# Edits to a nanobody modelled against ribonuclease VapC

Target, ribonuclease VapC from Phyllobacteriaceae: MSVVVDCSVTLSWYLDDETEPLSILIEDHVAEHGAVIPFHWHAEMANGLLMAVRRGRIAYGFIRRAFAQFEELTIVIDDESRHAAKDAAISLGQEHRLSVYDALYLETAMRRGLPLATFDKALQRAAQVAGVPIFQSANP

Starting nanobody: DVQLQASGGGSVQAGGSLRLSCVASQNISSFYNVGWYRQVPGSQRERVALIKRGLTIYAGSVEGRFTISRDNAKNSIYLQMNNLKPEDSAVYYCRAAGLSDYWGQGTQVTVSS

Modelled complex:
């Protein structure tokens, strides 16, 4: 079963100084079953990696290697999220007090009937209210 | 459990090289996150180099100068440090992490200008 992942998860694979068990489990699940991302994930991921370069946590050249590794995974861009950005994601953002960027992850998970993997607590709370399963340990 | 023994530190002039070694007491092939960290007194420990699922990740300040490697047959992790600078002076710690998290005791690197 696939999963919608946000950047709090995918950045944690490269930027956390301590390994979180759940981060490892999500990474293993995505390697085996793939993931779904909304259209804006690449920009958010690129920005997160670029900020890490500016803070000295990774080298600039690593950005290209990180994206090359993602291309080896089965990660599907959800094209419908482009339409959701000016419609359902705005409504969800207002309802749950999320940015549109975060609401897009919730909207994509809702529409595709997939669990959501995120470490963002506000997004986790919104998913629970919306009836979207949060990916957790030992429940692949 | 697993014990990590770091060695290879020492004093060297700027521009010099050192090779750090870290030997594990048992098999580390199951640890997907192995790396080197460093700490100067009064600062937080910082990641220097990491091997994660075959991908190498370096801090920006050491890229092109440092190379991390592992030899699973010897249960060893290495850090080759070239073109050393005074700001590289620190205690260097190796780490092997998976479901459990293990650290070496550290080895001092001192680079004089």
């Amino acid at each position: 079963m696939s999963v919608v992942v946000d950047c709090s998860v995918t950045l944690s694979w490269y930027l956390d100084d301590e390994t979180e068990p759940l981060s490892i489990l999500i990474e293993d699940h995505v390697a085996e079953h793939g993931a779904v991302i909304p259209f804006h994930w690449h920009a958010e991921m690129a920005n997160g990696l670029l900020m890490a370069v500016r803070r000295g946590r990774i080298a600039y050249g690593f950005i290209r290697r990180a994206f090359a590794q993602f291309e080896e995974l089965t990660i599907v861009i959800d094209d419908e999220s482009r339409h959701a950005a000016k419609d359902a994601a705005i409504s969800l953002g207002q309802e749950h007090r999320l940015s549109v960027y975060d609401a897009l992850y919730l909207e994509t998970a809702m529409r595709r009937g997939l669990p959501l993997a995120t470490f963002d607590k506000a997004l986790q709370r919104a998913a629970q209210v919306a009836g979207v399963p949060i990916f957790q340990s030992a429940n692949p | 459990d697993v014990q990590l023994q770091a060695s290879g530190g020492g004093s060297v002039q700027a521009g010099g090289s050192l090779r750090l070694s870290c030997v594990a007491s048992q098999n580390i092939s199951s640890f997907y996150n192995v790396g080197w960290y460093r700490q100067v007194p009064g600062s937080q420990r910082e990641r220097v180099a990491l091997i994660k699922r075959g991908l190498t990740i370096y801090a920006g300040s050491v890229e092109g100068r440092f190379t991390i490697s592992r030899d699973n047959a010897k249960n060893s992790i290495y850090l080759q440090m070239n073109n050393l600078k005074p700001e590289d002076s620190a205690v260097y710690y190796c780490r092997a992490a998976g479901l459990s998290d293990y650290w070496g005791q550290g080895t001092q690197v001192t680079v004089s200008s």

The site combines helical target residues, including Trp13, Tyr14, Ile24, Glu27, Asp28, Phe62 and Arg65, with loops at Asp16–Thr19 and Gly56–Ala59. The starting binder's CDR2 meets both aromatic and acidic side chains, while its CDR3 reaches the Asp16–Thr19 loop. Numbering is sequential along each chain and follows no antibody scheme.

Every structure and every conclusion about binding here is computed rather than measured. Each variant is compared with the parent sequence, the best design up to that point, and all edits are in the binder.

## I57F

The CDR2 edit I57F is predicted to destabilize the complex. The binder's Ile57 rests against target Tyr14 and Phe62, whereas the phenylalanine variant cannot be placed reliably. A broad, rigid ring may fit this hydrophobic surface less well than a compact aliphatic group.

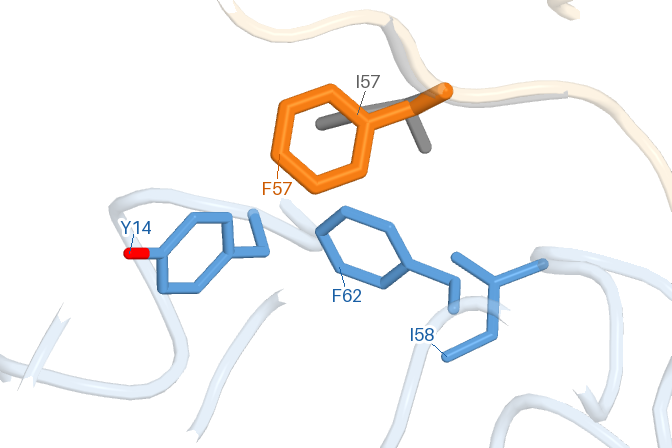
I57F is overlaid on the parent pose near target Tyr14, Ile58 and Phe62, with the old side chain gray, the new one orange and target residues blue. These views use one predicted model apiece and draw its polar contacts as dashes; some don't hold up in repeat predictions, and the text doesn't count them.

## R53H

R53H, also in CDR2, comes out behind in the prediction. The binder's Arg53 forms salt bridges with target Glu27 and Asp28, and no dependable pose emerges with histidine. Shorter and mostly uncharged, histidine is probably a poor partner for two carboxylates.

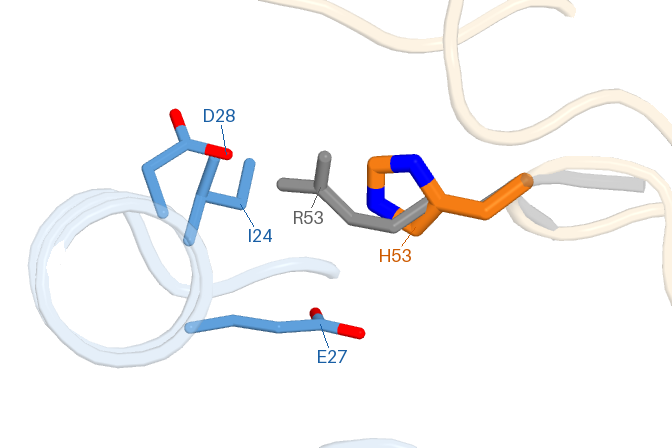
R53H is overlaid on the parent pose beside target Ile24, Glu27 and Asp28.

## L55S and T56W

Together, L55S and T56W are predicted to destabilize the complex. In the parent's CDR2, Leu55 lies against target Tyr14 and Phe62, while Thr56 only grazes target Phe62 and Arg65. The variant's binding mode is uncertain. Lost hydrophobic surface, the bulk of tryptophan or both could be responsible.

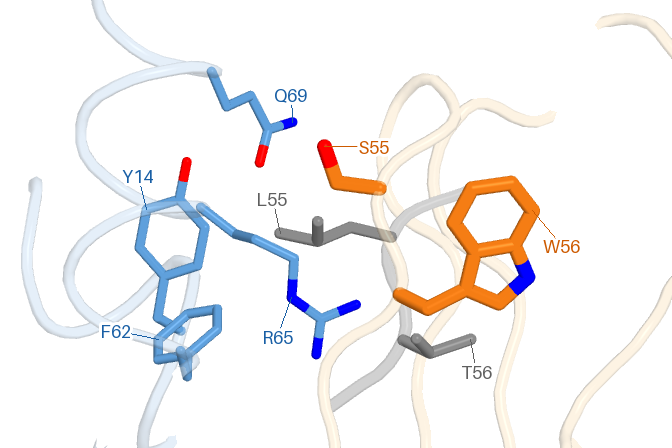
L55S and T56W are shown with target Tyr14, Phe62, Arg65 and Gln69.

## K52H

With K52H in CDR2, the design comes out ahead in the prediction and becomes the parent sequence. The binder's Lys52 contacts target Trp13, hydrogen-bonds to its backbone and forms a salt bridge with Glu27. His52 instead sits against target Tyr14 and Glu27, hydrogen-bonding to the latter. The backbone of binder Thr56 also gains a hydrogen bond to target Arg65. Imidazole plausibly suits this spot because it offers a flat face and polar nitrogens where aromatic and acidic residues meet.

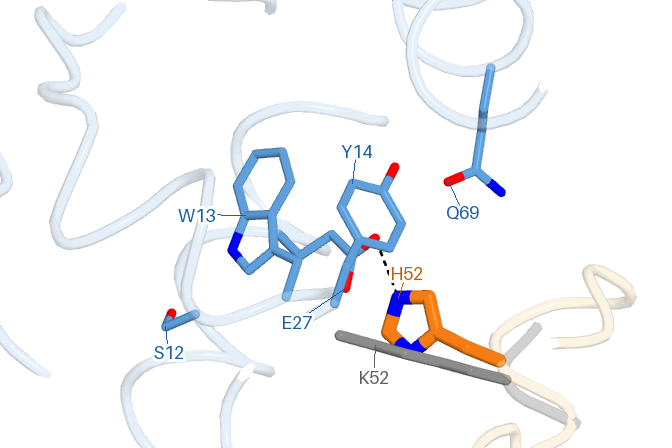
K52H is shown among target Ser12, Trp13, Tyr14, Glu27 and Gln69.

## L55V

L55V is predicted to destabilize the complex substantially. The binder's Leu55 touches target Tyr14 and Phe62, but valine leaves the pose unresolved. Since both side chains are hydrophobic, the result suggests that leucine's reach and shape matter.

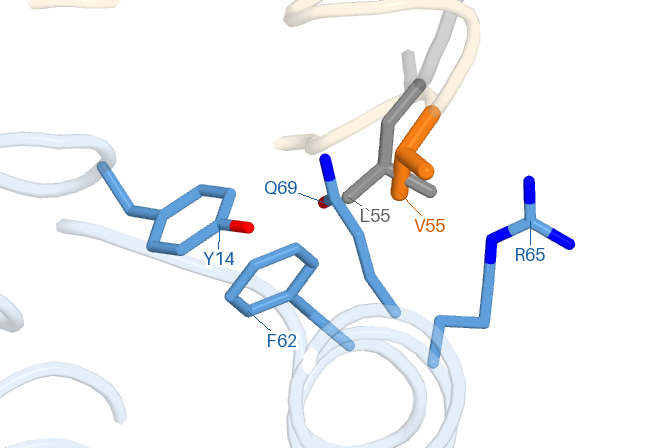
L55V appears with target Tyr14, Phe62, Arg65 and Gln69.

## R53Y

The R53Y variant falls far behind in the prediction. Tyrosine cannot reproduce the salt bridges from binder Arg53 to target Glu27 and Asp28, and the model finds no reliable arrangement. As with histidine, the missing positive charge is a likely cause.

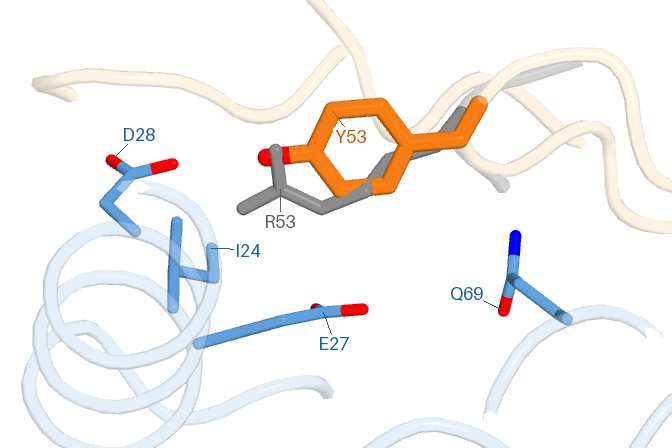
R53Y is superimposed on the parent pose near target Ile24, Glu27, Asp28 and Gln69.

## R53Y and L55Y

Combining R53Y with L55Y is predicted to destabilize the complex strongly. The edits replace both the arginine facing target Glu27 and Asp28 and the leucine facing target Tyr14 and Phe62, and the resulting pose is uncertain. Because R53Y alone already carries a large penalty, this says little about tyrosine at binder position 55.

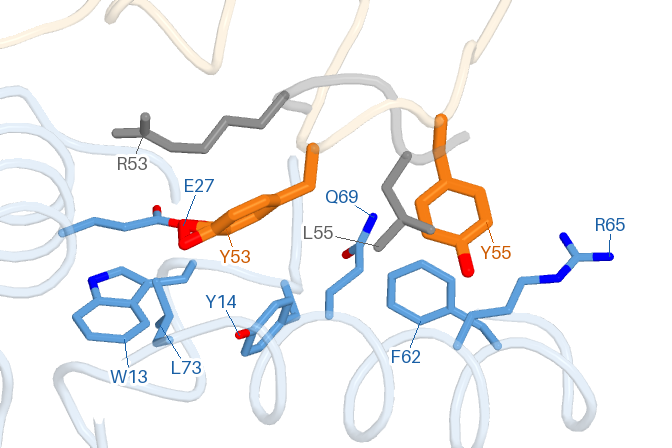
R53Y and L55Y are drawn with target Trp13, Tyr14, Glu27, Phe62, Arg65, Gln69 and Leu73.

## N33S

In CDR1, N33S comes out behind in the prediction. The binder's Asn33 hydrogen-bonds to target Thr19, whereas the shorter serine keeps no consistent contact, and the nanobody shifts. Binder Tyr32 gains a hydrogen bond to target Glu27, and Arg47 a salt bridge to target Asp16. However, the binder loses the links from Arg47 to the Tyr14 backbone, His52 to Glu27 and Arg53 to Asp28. Asparagine may therefore help hold the wider interface in register.

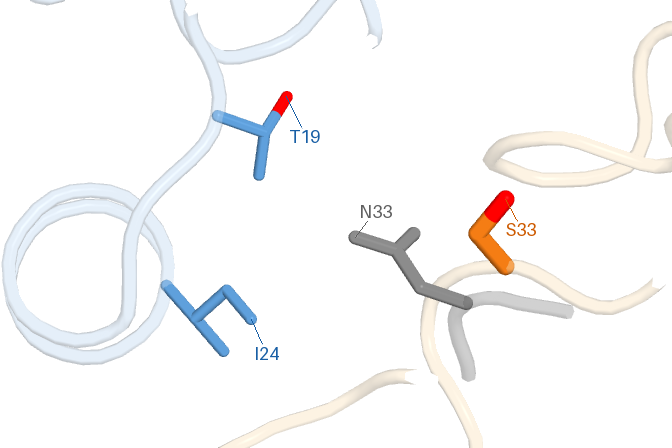
N33S is shown beside target Thr19 and Ile24.

## Y32F and I57Y

The pairing of Y32F in CDR1 and I57Y in CDR2 lands far behind in the prediction, without a trustworthy pose. The binder's Tyr32 touches target Ile24 and hydrogen-bonds to Asp28 through a hydroxyl that phenylalanine lacks. The other edit replaces the isoleucine facing target Tyr14 and Phe62. This comparison cannot separate the two effects.

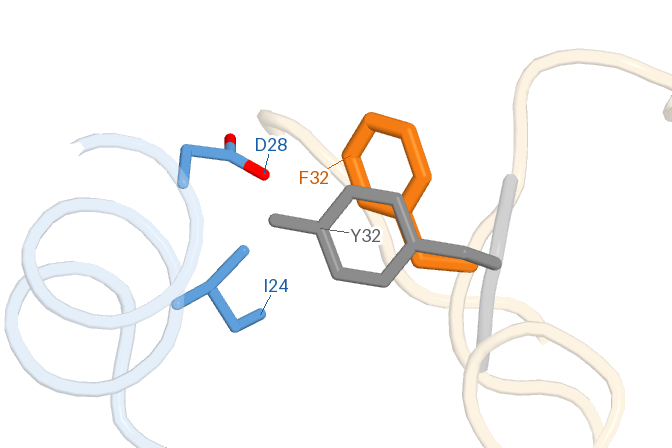
Y32F is overlaid on the parent pose next to target Ile24 and Asp28.

## I57Y

On its own, I57Y is predicted to destabilize the complex markedly. The contacts of binder Ile57 with target Tyr14 and Phe62 again give way to an uncertain pose. Along with I57F, this suggests that aromatic rings fit poorly here. It could also account for the preceding result, leaving the effect of Y32F unknown.

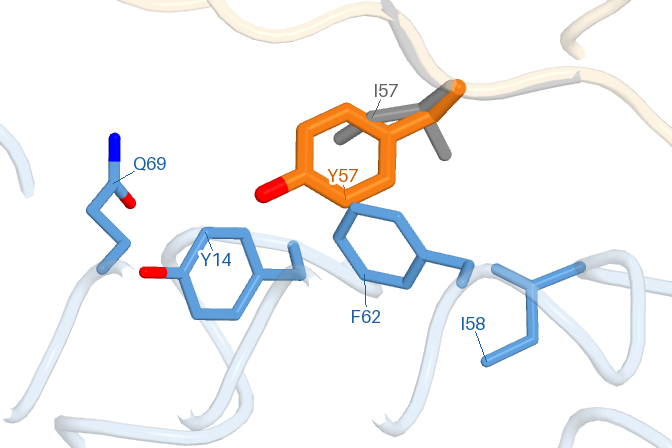
I57Y is superimposed on the parent pose with target Tyr14, Ile58, Phe62 and Gln69.

## A59T and R95G

A59T in CDR2 and R95G in CDR3 jointly come out far behind in the prediction. The binder's Ala59 only brushes target Gly56 and Arg57, while its Arg95 hydrogen-bonds to target Thr19. The variant cannot be positioned with confidence. Losing that bond or crowding the target loop with threonine could explain this, but neither edit is tested alone.

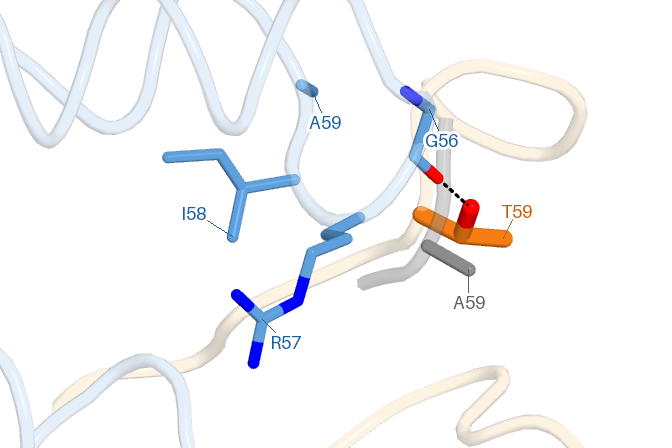
A59T is drawn beside target Gly56, Arg57, Ile58 and Ala59.

## A97Y

The CDR3 edit A97Y is predicted to stabilize the complex substantially and is carried forward. The binder's Ala97 has no persistent contact with the target. Tyr97 makes only a marginal one with target Thr19, and binder Arg95 loses its hydrogen bond to that residue. These contacts do not explain so large a gain.

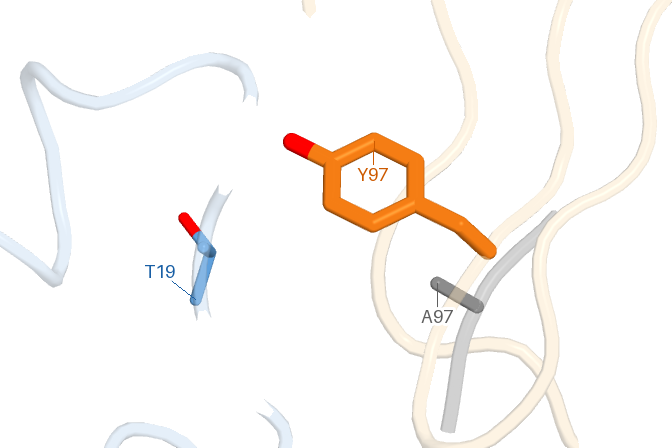
A97Y is shown next to target Thr19.

## H52K and S100D

Restoring lysine with H52K while adding S100D in CDR3 puts the design far behind in the prediction. The binder's Lys52 keeps the hydrogen bond to the target Trp13 backbone and forms a salt bridge with Glu27, but trades contact with Tyr14 for Trp13. Neither residue at position 100 steadily engages the target.

Elsewhere, binder Leu55 reaches target Gln69 and Tyr97 reaches Ile24, while Tyr32 and Arg53 lose their links to target Ile24 and Thr56 loses its backbone bond to Arg65. The outcome agrees with the earlier preference for histidine, although S100D may contribute.

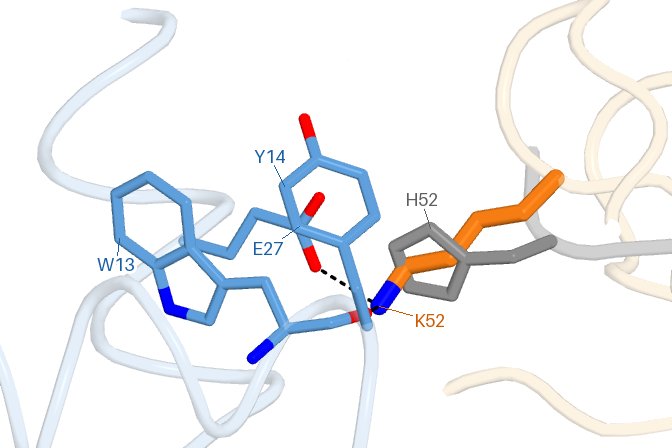
H52K appears with target Trp13, Tyr14 and Glu27.

## G98Y

G98Y, in CDR3, is predicted to destabilize the complex considerably. The binder's Gly98 lightly touches target Ile24, and tyrosine adds only a glancing contact with Asp28, although neighboring Tyr97 now rests on target Ile24. The contacts leave the penalty unexplained, but a second bulky ring may be hard for the loop to accommodate.

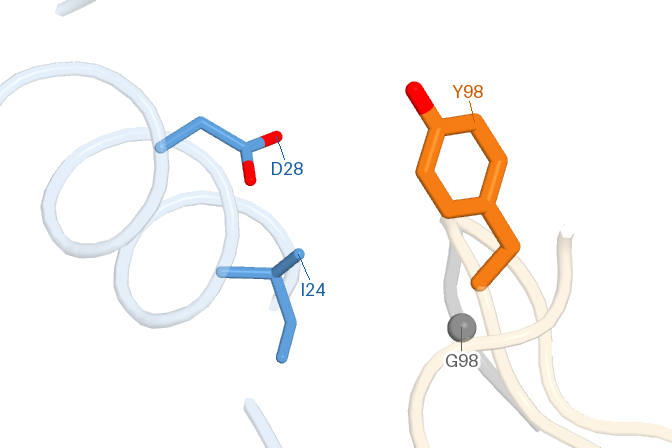
G98Y is shown near target Ile24 and Asp28.

## Y97A and G98D

Y97A and G98D together come out ahead in the prediction, giving a new parent sequence. Both edited residues remain peripheral: binder position 97 still skims target Thr19, and Asp98 adds a light touch on Thr19 to glycine's contact with Ile24. The gains lie elsewhere in CDR3. Binder Arg95 recovers its hydrogen bond to target Thr19, Leu99 settles against Ile24, and Asp101 against Glu18.

With Ala97 restored, this design differs from the earlier K52H variant only by G98D, which supports crediting the aspartate for the gain over that variant. It may favor a loop shape that presents its neighbors to the target.

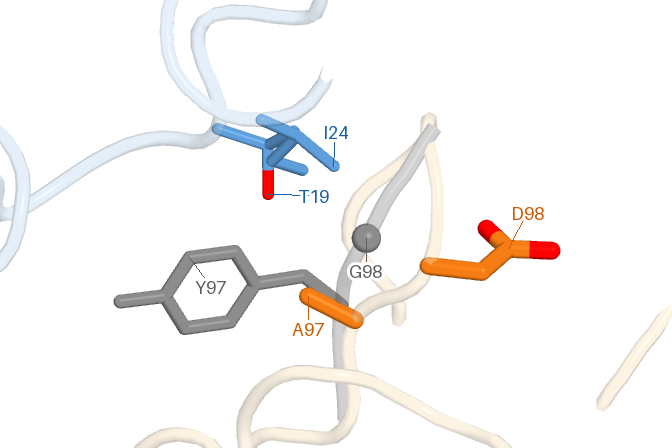
Y97A and G98D are drawn with target Thr19 and Ile24.

## D101T

A large destabilization of the complex is predicted for D101T in CDR3. The binder's Asp101 lies against target Glu18 and Thr19 and hydrogen-bonds to both the backbone and side chain of Thr19. Threonine keeps no stable contact, and binder Arg95 also loses its bond to Thr19. New links from binder Tyr37 to the target Asp17 backbone and from Trp103 to Glu18 do not compensate. The carboxylate's two acceptor oxygens seem well matched to Thr19, despite the acidic residues nearby.

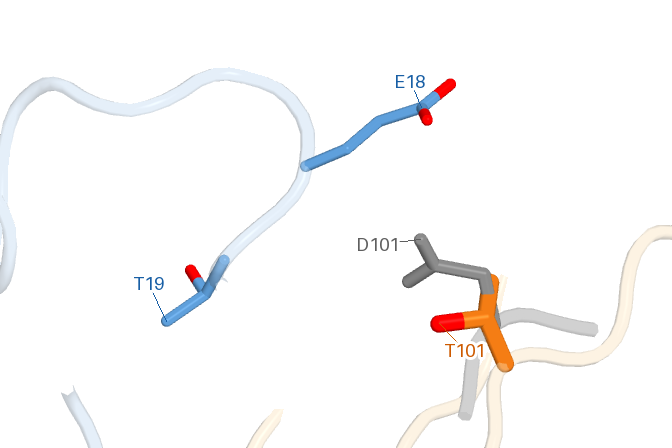
D101T is shown beside target Glu18 and Thr19.

## T56A

T56A leaves the predicted stability about the same, and the parent sequence is retained. The binder's Thr56 hydrogen-bonds to target Arg65 through both backbone and side chain, and alanine preserves only the backbone bond. The hydroxyl thus appears dispensable.

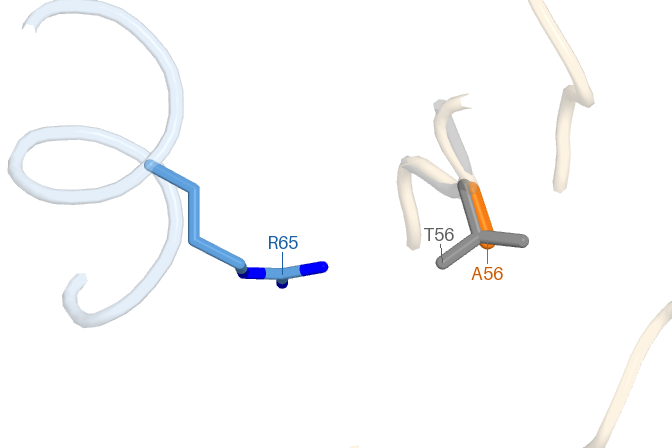
T56A is drawn with target Arg65.

## A59L and D101H

The variant carrying A59L and D101H trails far behind in the prediction. Binder Ala59 skirts the target's Gly56–Ala59 loop, and leucine grazes only Gly56 and Arg57. His101 makes faint contact with target Glu18 and lacks aspartate's hydrogen bonds to Thr19. Binder Tyr37 gains a bond to the target Asp17 backbone, while Arg53 loses one to the Ile24 backbone. The parallel with D101T points to the loss of aspartate, though A59L may share responsibility.

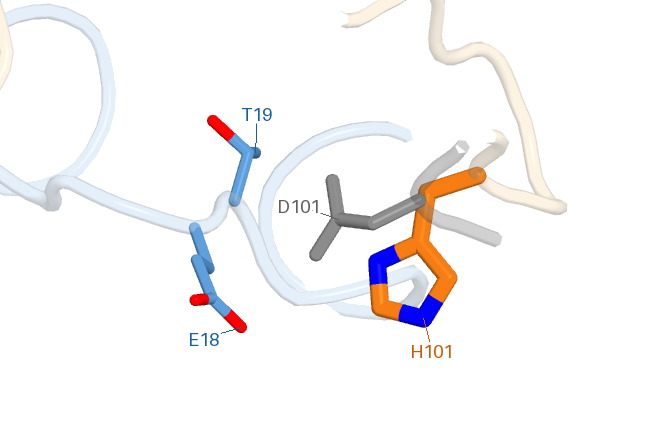
D101H appears next to target Glu18 and Thr19.

## Final design and the preferences of the site

The best design carries K52H and G98D. It comes out far ahead of the starting nanobody in the prediction, with a confidently modelled interface.

Final sequence: DVQLQASGGGSVQAGGSLRLSCVASQNISSFYNVGWYRQVPGSQRERVALIHRGLTIYAGSVEGRFTISRDNAKNSIYLQMNNLKPEDSAVYYCRAADLSDYWGQGTQVTVSS

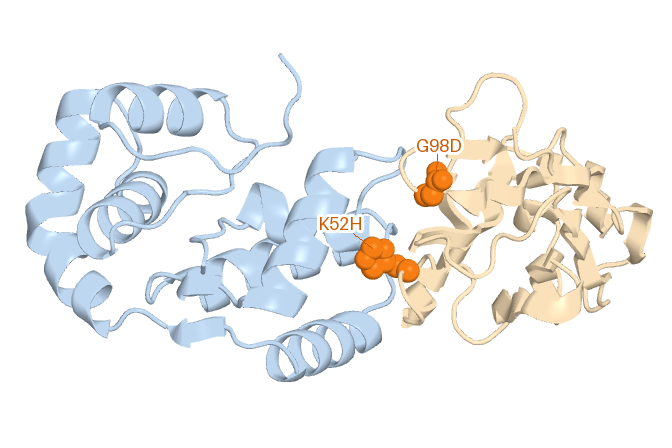
The final complex is shown with the target pale blue, the binder pale orange and side chains that differ from the start as orange spheres.

In the binder's CDR2, the predictions favor histidine at 52, where target Trp13, Tyr14 and Glu27 meet, and positively charged arginine at 53, facing Glu27 and Asp28. They favor aliphatic Leu55 and Ile57 against target Tyr14 and Phe62. Position 56 accepts threonine or alanine, both offering a backbone bond to target Arg65. Backbone bonds from binder Tyr58 and Gly60 to target Ala59 and Gly56, respectively, also line the modelled interface, though neither position is varied.

Outside CDR2, the predictions favor asparagine at binder position 33, aspartate at 98, apparently for an indirect effect on CDR3, and aspartate at 101 to hydrogen-bond with target Thr19. Binder Arg95 also bonds to Thr19, and Leu99 covers target Pro21 and Ile24.

The predictions argue against histidine or tyrosine at binder position 53, shortening Leu55 or Asn33, aromatic rings at 57, tyrosine at 98 beside Tyr97, and giving up the carboxylate at 101.